# Minibinder substitutions against the copper chaperone PCu(A)C

The target is the copper chaperone PCu(A)C from Pikeienuella.

Target sequence: MKLKLLAAAFAALLPMSAAADHSGHAAGDGAIMAVHPYAFATAATAKTGGAYVSLENHGPADRLVGVKSDVAAKVELHESLQEDGVMKMRAVEGLPLPEDGAIEMAPGGYHIMLMGLHRPLVEGESVPITLVFESGAELEVETPVKARGEMGGHADHSGHSGHSGMKKSD

Starting binder: DKIEEYIKIAYALLKILQKLLQNTKDPEIKHSIFFIYLELQSKLEKAEEGGDDDEDFIEEFYTFIQEVTKEIFFYVFLLIQQNQ

Co-folded model of the target and the binder:
């Protein structure tokens, strides 16, 4: 029997006392921030892709309950499961995001599965991904697409970053 | 006719991808191979449920098979380099 830590959803008190009067919202004016978001490029005819949007919460406790993007027909939060010689993935209902907590997304762990891509994910482009929280908050993240199998695209590895000064990320 | 040949190739590629998944320890590489595996599996299922009447799908399937073949060569090369 798997012992899942079923984090109880705690209702967060949202102090919405601040009035925003800017001509546009500054990115990240909420307390939940995306950390190092990325996706992998897909083959030209692939219909399935993956993205990783780790989160840090600097505000009240909340819960990640949904993900969406217009780049695919179906977008779900998934978890990788490891069994000897067998890798499986399953949909995840939601992830707790405690006060001062984080959600780590990485290969082999939690990820965003993009099913039924309308177009391939191309290295150097970005994927808009919206994260939906139990509180009703939403976070829009422009998620950079990086090369599949970083070893194949190793030419732009950190060994050149010190003096080339080229920034391809957005 | 063509679709039947592509189906046979896709089954062979699935077996190769399964072996790569079993022999790859790098999580990023393993995850990338698994997404390719899932996509190939999905296209194979569509092909087997009667994709022979859809020329656009047949071309898409063939193109994807070519891309997977290139990806397999690439990952095989990487694994050989890592296992020396």
């Amino acid at each position: 029997m798997k012992l899942k830590l079923l984090a109880a959803a705690f209702a967060a008190l949202l102090p919405m006392s601040a009035a925003a009067d800017h001509s546009g919202h500054a990115a990240g004016d909420g307390a939940i921030m995306a950390v190092h978001p990325y996706a992998f490029a897909t083959a030209a005819t692939a219909k399935t892709g993956g993205a990783y949007v780790s989160l840090e919460n600097h505000g009240p406790a909340d819960r990640l309950v949904g993900v969406k993007s217009d780049v695919a027909a179906k977008v779900e939060l998934h978890e990788s499961l490891q069994e000897d010689g067998v890798m499986k993935m399953r949909a995840v209902e939601g992830l707790p995001l405690p006060e001062d907590g984080a959600i780590e997304m990485a290969p082999g762990g939690y990820h965003i599965m993009l099913m039924g891509l309308h177009r391939p994910l191309v290295e150097g482009e970005s994927v808009p991904i919206t994260l939906v929280f139990e509180s009703g908050a939403e976070l829009e993240v422009e998620t950079p697409v990086k090369a599949r199998g970083e070893m194949g695209g190793h030419a732009d590895h950190s060994g050149h970053s010190g003096h080339s000064g080229m920034k391809k990320s957005d | 006719d063509k679709i039947e040949e592509y189906i046979k190739i896709a089954y062979a590629l699935l077996k190769i991808l399964q072996k790569l998944l079993q022999n790859t320890k790098d999580p990023e590489i393993k995850h990338s191979i698994f997404f390719i595996y899932l996509e190939l599996q999905s296209k194979l299922e569509k092909a087997e449920e009667g994709g022979d009447d859809d020329e656009d799908f047949i071309e898409e399937f063939y193109t994807f098979i070519q891309e997977v073949t290139k990806e397999i060569f690439f990952y095989v090369f990487l694994l050989i380099q890592q296992n020396q």

All structures and outcomes described here are computed predictions that have not been tested by experiment.

## Mutant 1

Glu49Lys, Glu67Asp and Phe74Leu leave predicted binding unchanged from the starting design, which is retained. In binder helix 3, Glu67 touches target Ala43 and Ala44 and hydrogen-bonds to the target backbone at Ala44 and Thr45. The shorter aspartate reaches only target Thr45, but its hydrogen bond there may suffice. Binder positions 49 and 74 have no firm contact before or after.

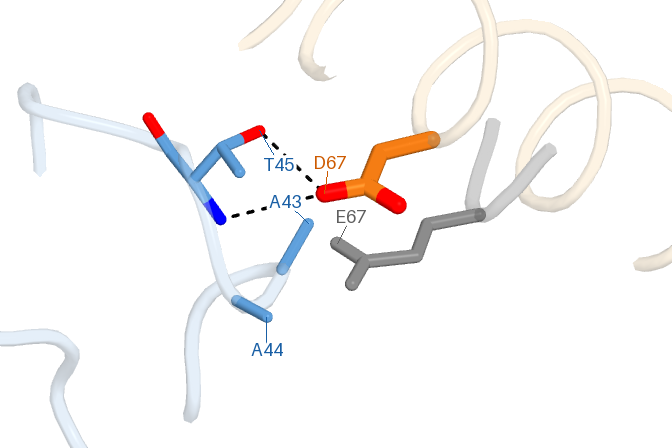
Glu67Asp beside target Ala43, Ala44 and Thr45, with the old side chain gray, the new one orange and target residues blue. The close-ups each come from a single predicted structure, whose polar contacts are dashed; the discussion ignores those that don't recur across predictions.

## Mutant 2

Glu39Tyr with Glu60Thr is computed to be unfavorable. In binder helix 2, Glu39 hydrogen-bonds to a target loop through the backbone of Lys47 and Thr48 and the Thr48 side chain, while binder Glu60 touches target Thr45. The mutant cannot be placed reliably. A bulky tyrosine probably cannot reproduce the carboxylate's bonds, though either substitution could be responsible.

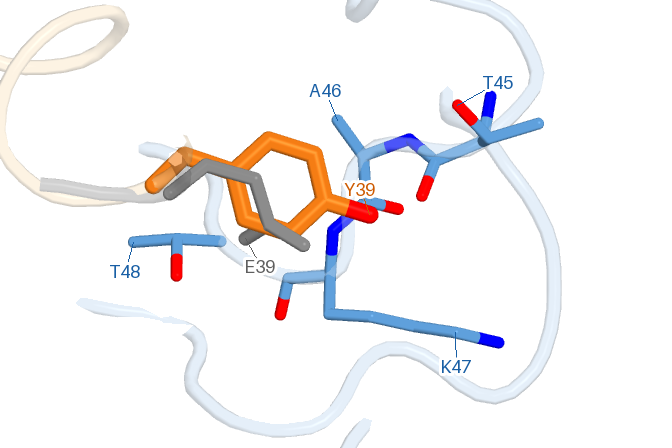
Glu39Tyr, overlaid on the earlier pose, beside target Thr45 through Thr48.

## Mutant 3

Phe35Leu, Glu67Gln and Gln82Asp reduce predicted binding. Binder Phe35, in helix 2, lies over target Gly49 and Gly50, among target Met89, His111 and Met113. Glycines leave backbone exposed for a flat ring to cover, and leucine may do this less well. With an uncertain pose and two accompanying substitutions, the cause remains open.

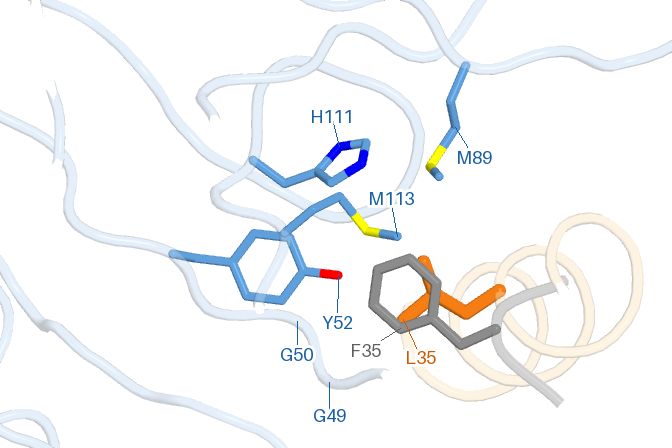
Phe35Leu among target Gly49, Gly50, Met89, His111 and Met113.

## Mutant 4

With Phe35Trp, Glu71Arg and Leu78Ser, predicted binding is reduced. No dependable pose emerges, but the old contacts suggest possible costs. Tryptophan may crowd the site that binder Phe35 fills, arginine replaces the salt bridge to target Arg148 with a like charge, and serine removes a nonpolar partner of target Met151.

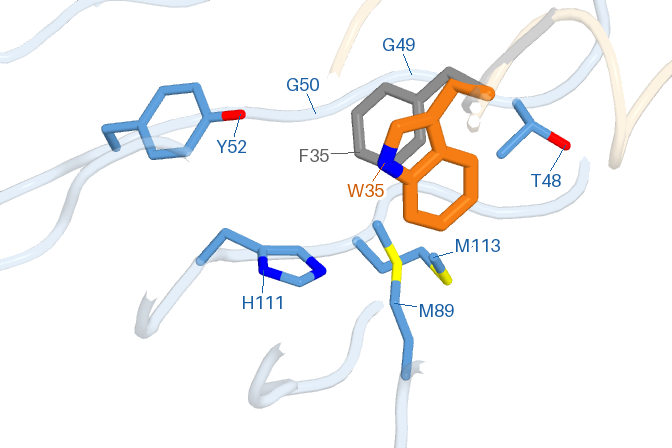
Phe35Trp, overlaid on the earlier pose, near target Gly49, Gly50, Met89 and Met113.

## Mutant 5

Gln82Met is computed to be neutral, so the starting design stays. Near the end of binder helix 3, neither side chain engages the target steadily. Binder Phe64 loses contact with target Thr45 at no apparent cost.

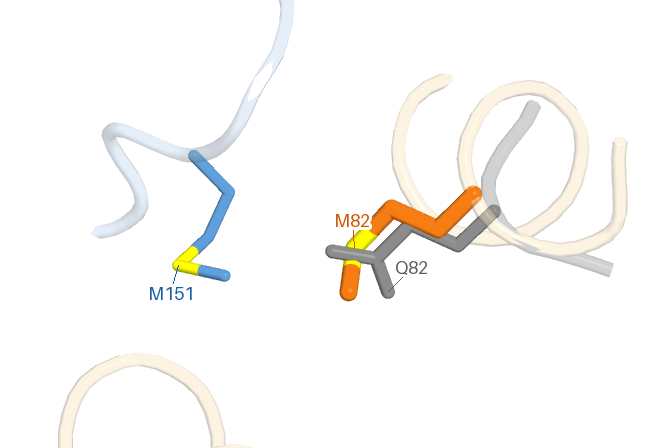
Gln82Met and target Met151, with the old binder overlaid on the new pose.

## Mutant 6

Ser32Leu greatly improves predicted binding. The serine, in binder helix 2, only grazes target Phe40, whereas leucine rests against both that ring and target Arg148. Binder Glu71 also gains contact with target Ala43, while binder Phe64 leaves target Thr45. The larger nonpolar side chain probably fills a gap and shields the ring from water. This mutant becomes the best design so far.

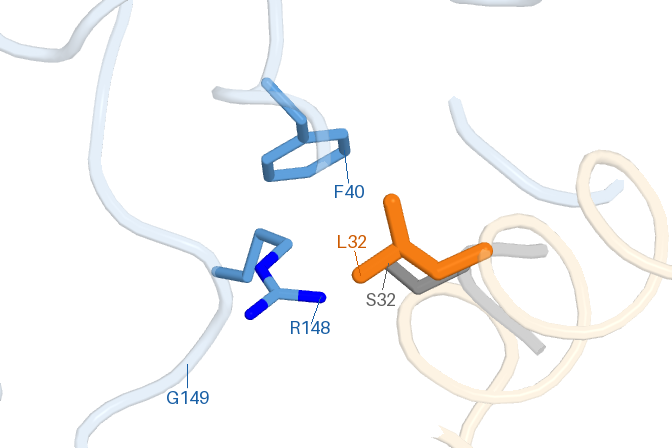
Ser32Leu beside target Phe40, Arg148 and Gly149.

## Mutant 7

Adding Pro27Gly, Glu39Pro and Phe77Leu sharply reduces predicted binding. Binder Pro27 normally meets target Pro107, and binder Phe77 has no steady partner; the new contacts cannot be trusted. Proline at position 39 lacks the carboxylate that holds target Lys47 and Thr48 and may also distort helix 2, making it a plausible but unproven cause.

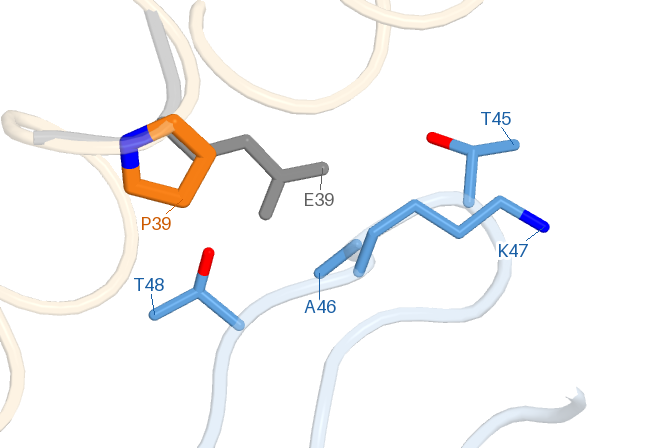
Glu39Pro, overlaid on the earlier pose, beside target Thr45 through Thr48.

## Mutant 8

The combination of Lys30Ser, Leu32Ile and Glu60Gln is computed to be unfavorable. Serine loses the lysine's contact with target Met87, and binder Phe34 and Glu71 part from target Lys88 and Ala43, respectively. Isoleucine still reaches target Phe40 and Arg148, while position 60 has no steady contact either way. The shortened residue 30 or isoleucine's different branching may loosen the fit.

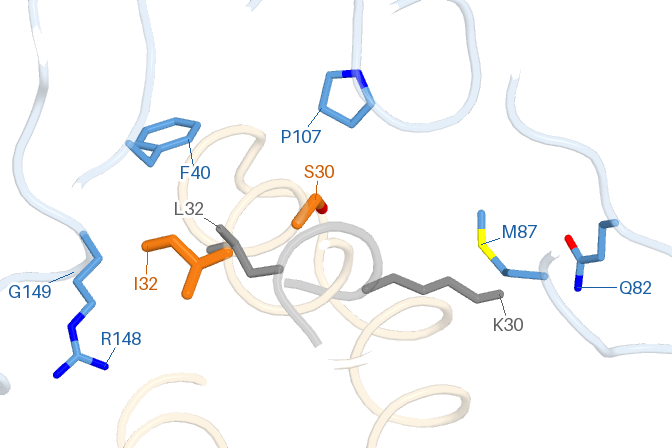
Leu32Ile and Lys30Ser with target Phe40, Met87 and Arg148.

## Mutant 9

Phe34Leu and Glu67Ile together are computed to be highly unfavorable. In the best design so far, Phe34 spans target strand residues Met87, Lys88 and Met89, and Glu67 hydrogen-bonds to target Thr45. The mutant's placement is uncertain. Leucine offers less surface and isoleucine's side chain cannot hydrogen-bond, so both may contribute.

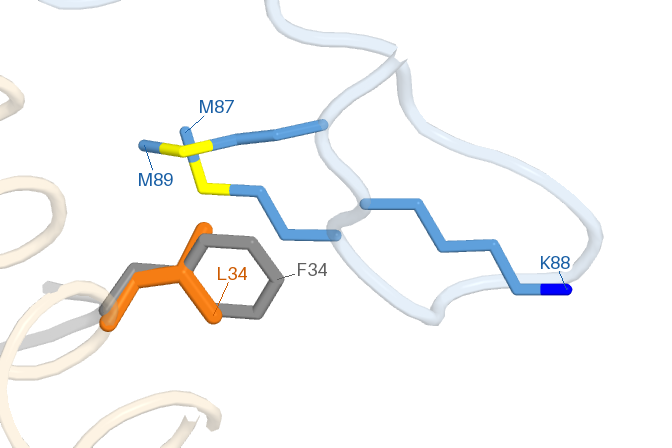
Phe34Leu against target Met87, Lys88 and Met89.

## Mutant 10

With Leu32Gln and Glu39Ser, predicted binding is greatly reduced. The complex is not modelled reliably, but glutamine would put a polar amide where leucine covers target Phe40. Serine is probably too short to maintain the bonds to target Lys47 and Thr48. The two effects cannot be separated.

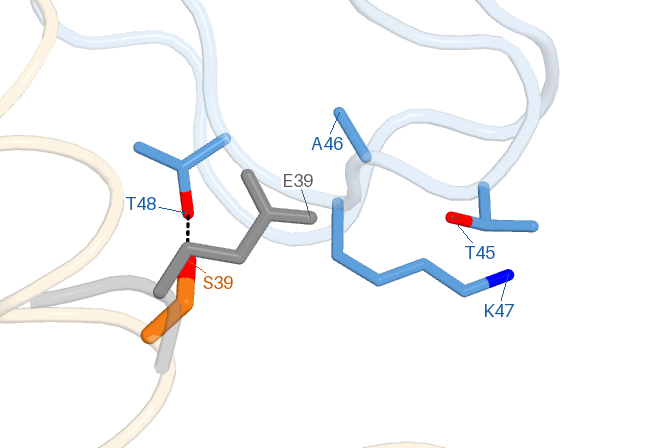
Glu39Ser beside target Thr45 through Thr48.

## Mutant 11

Glu71Ile with Tyr75Asn strongly reduces predicted binding. Both positions in binder helix 3 face target Arg148, which forms a salt bridge with the glutamate and only brushes the tyrosine. Losing the charge pair is a likely explanation, consistent with mutant 4, although neither mutant isolates it or gives a trustworthy pose.

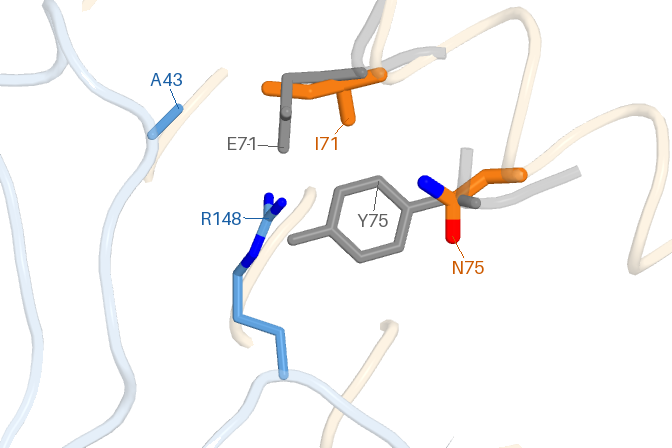
Glu71Ile and Tyr75Asn, overlaid on the earlier pose, with target Ala43 and Arg148.

## Mutant 12

Lys30Arg and His31Glu improve predicted binding. Arginine preserves the contact with target Met87. Glutamate keeps histidine's hydrogen bonds to target Tyr52 and His111, gives up target Ser80 and Met87, and adds a bond to the backbone of target Gly108. Binder Pro27 also leaves target Pro107. A carboxylate may suit this cluster of hydrogen-bond donors, though arginine could share the credit. Both substitutions are carried forward.

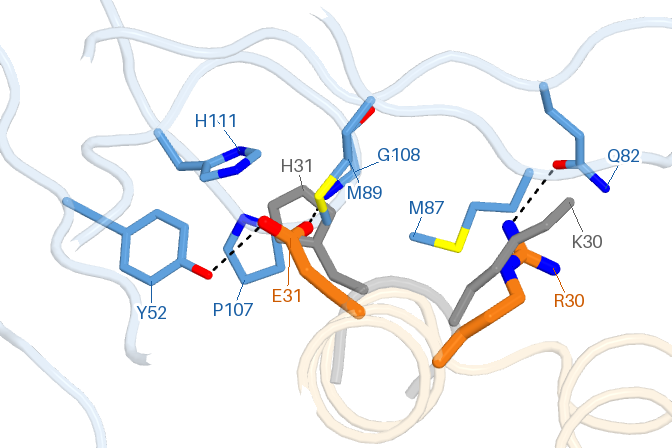
His31Glu and Lys30Arg with target Tyr52, Met87, Gly108 and His111.

## Mutant 13

Lys15Glu, Glu31Gln and Gln81Lys are computed to be very unfavorable. Binder Gln31 keeps the bond to target Gly108 and gains one to target Ser80, but loses target Tyr52, His111 and Met89. Binder Arg30 also lets go of target Met87. Since binder positions 15 and 81 have no steady contacts, the missing carboxylate is the likeliest cause, though their charge changes may matter too.

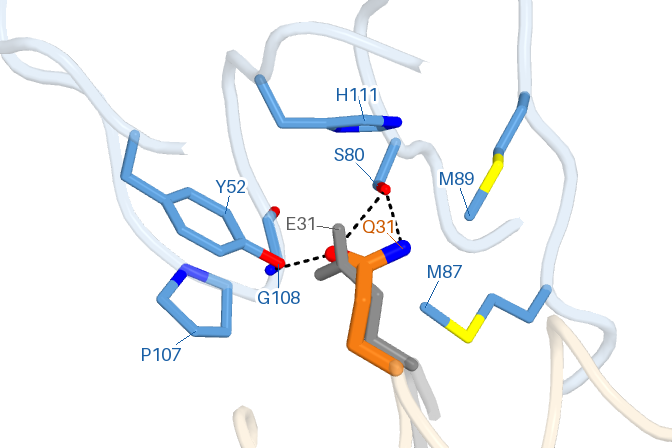
Glu31Gln among target Tyr52, Ser80, Gly108 and His111.

## Mutant 14

Gln82Glu reduces predicted binding. In the best design so far, Gln82 now touches target Met151. Glutamate loses that contact, and binder Glu28 loses a hydrogen bond to the backbone of target Gly149. A negative charge may be unwelcome here, which would fit the tolerated methionine of mutant 5 and the aspartate in unfavorable mutant 3.

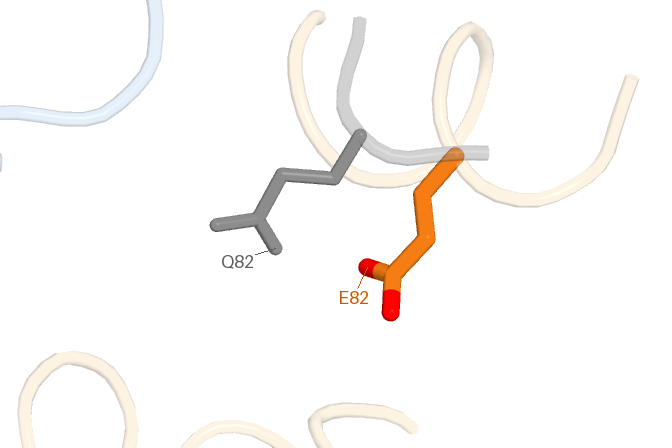
Gln82Glu, with the old binder overlaid on the new pose and no target residue near enough to draw.

## Mutant 15

Together, Ile29Val, Glu39Asp and Asp53Lys are computed to be favorable, and all are kept. Binder Asp39 retains the hydrogen bonds to target Lys47 and Thr48, and nestles against target Thr48 instead of Ala46. The shorter carboxylate may hold this loop with less flexibility to lose. Binder positions 29 and 53 make no steady target contact but could help indirectly. The gain comes despite loss of the bond from binder Glu28 to target Gly149.

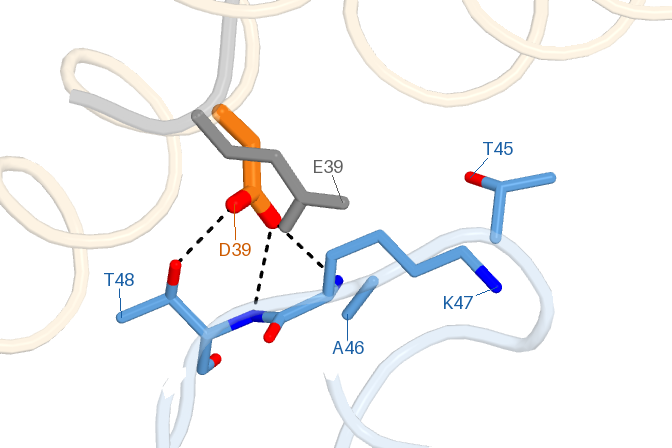
Glu39Asp beside target Thr45 through Thr48.

## Mutant 16

Glu28Leu leaves predicted binding unchanged and is not adopted. Both side chains reach from binder helix 2 to target Phe40 and Pro107, suggesting that surface contact matters more than charge here.

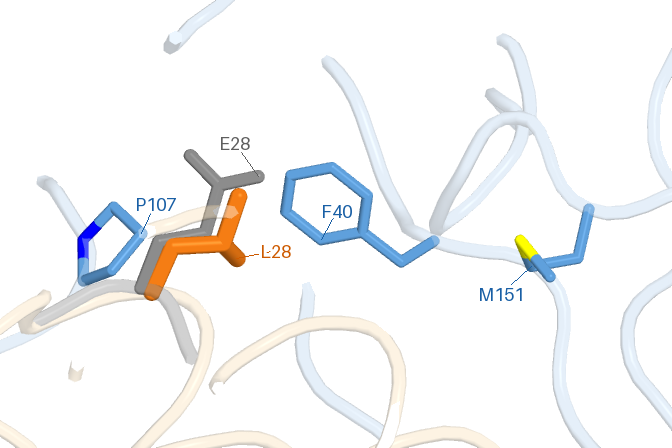
Glu28Leu with target Phe40, Pro107 and Met151.

## Final design and what the predictions favor

Mutant 15 is the best overall, with predicted binding greatly improved over the start and a confidently modelled interface. It carries Ile29Val, Lys30Arg, His31Glu, Ser32Leu, Glu39Asp and Asp53Lys.

Final binder: DKIEEYIKIAYALLKILQKLLQNTKDPEVRELIFFIYLDLQSKLEKAEEGGDKDEDFIEEFYTFIQEVTKEIFFYVFLLIQQNQ

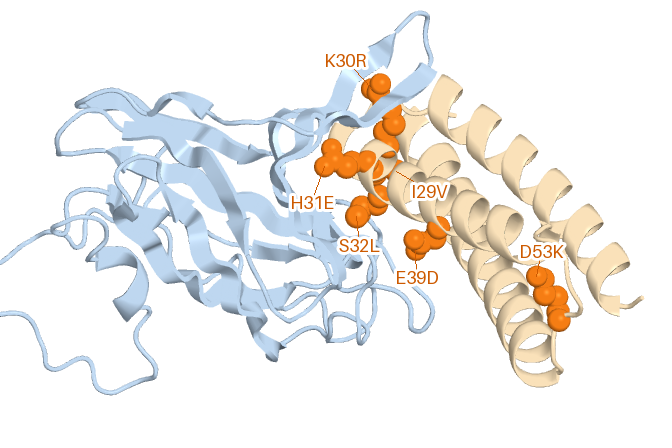
The final complex, with the target pale blue, the binder pale orange and side chains that differ from the start as orange spheres.

Binder helix 2 carries most of the interface. The predictions most clearly favor leucine at position 32, against target Phe40. On evidence from combined substitutions, they also favor phenylalanine at 34 along target Met87 to Met89, phenylalanine at 35 over target Gly49 and Gly50, and a long side chain at 30 to reach target Met87. Position 28 accepts glutamate or leucine.

Around these contacts, the predictions favor carboxylates with specific partners: glutamate at 31 for target Tyr52 and Gly108, aspartate or glutamate at 39 for target Lys47 and Thr48, and glutamate at 71 for target Arg148. Either acid serves at 67, beside target Thr45.

The predictions disfavor glutamate at 82. They also argue against removing those carboxylates, resizing the two phenylalanines or making position 32 polar again, although these changes appear only alongside others.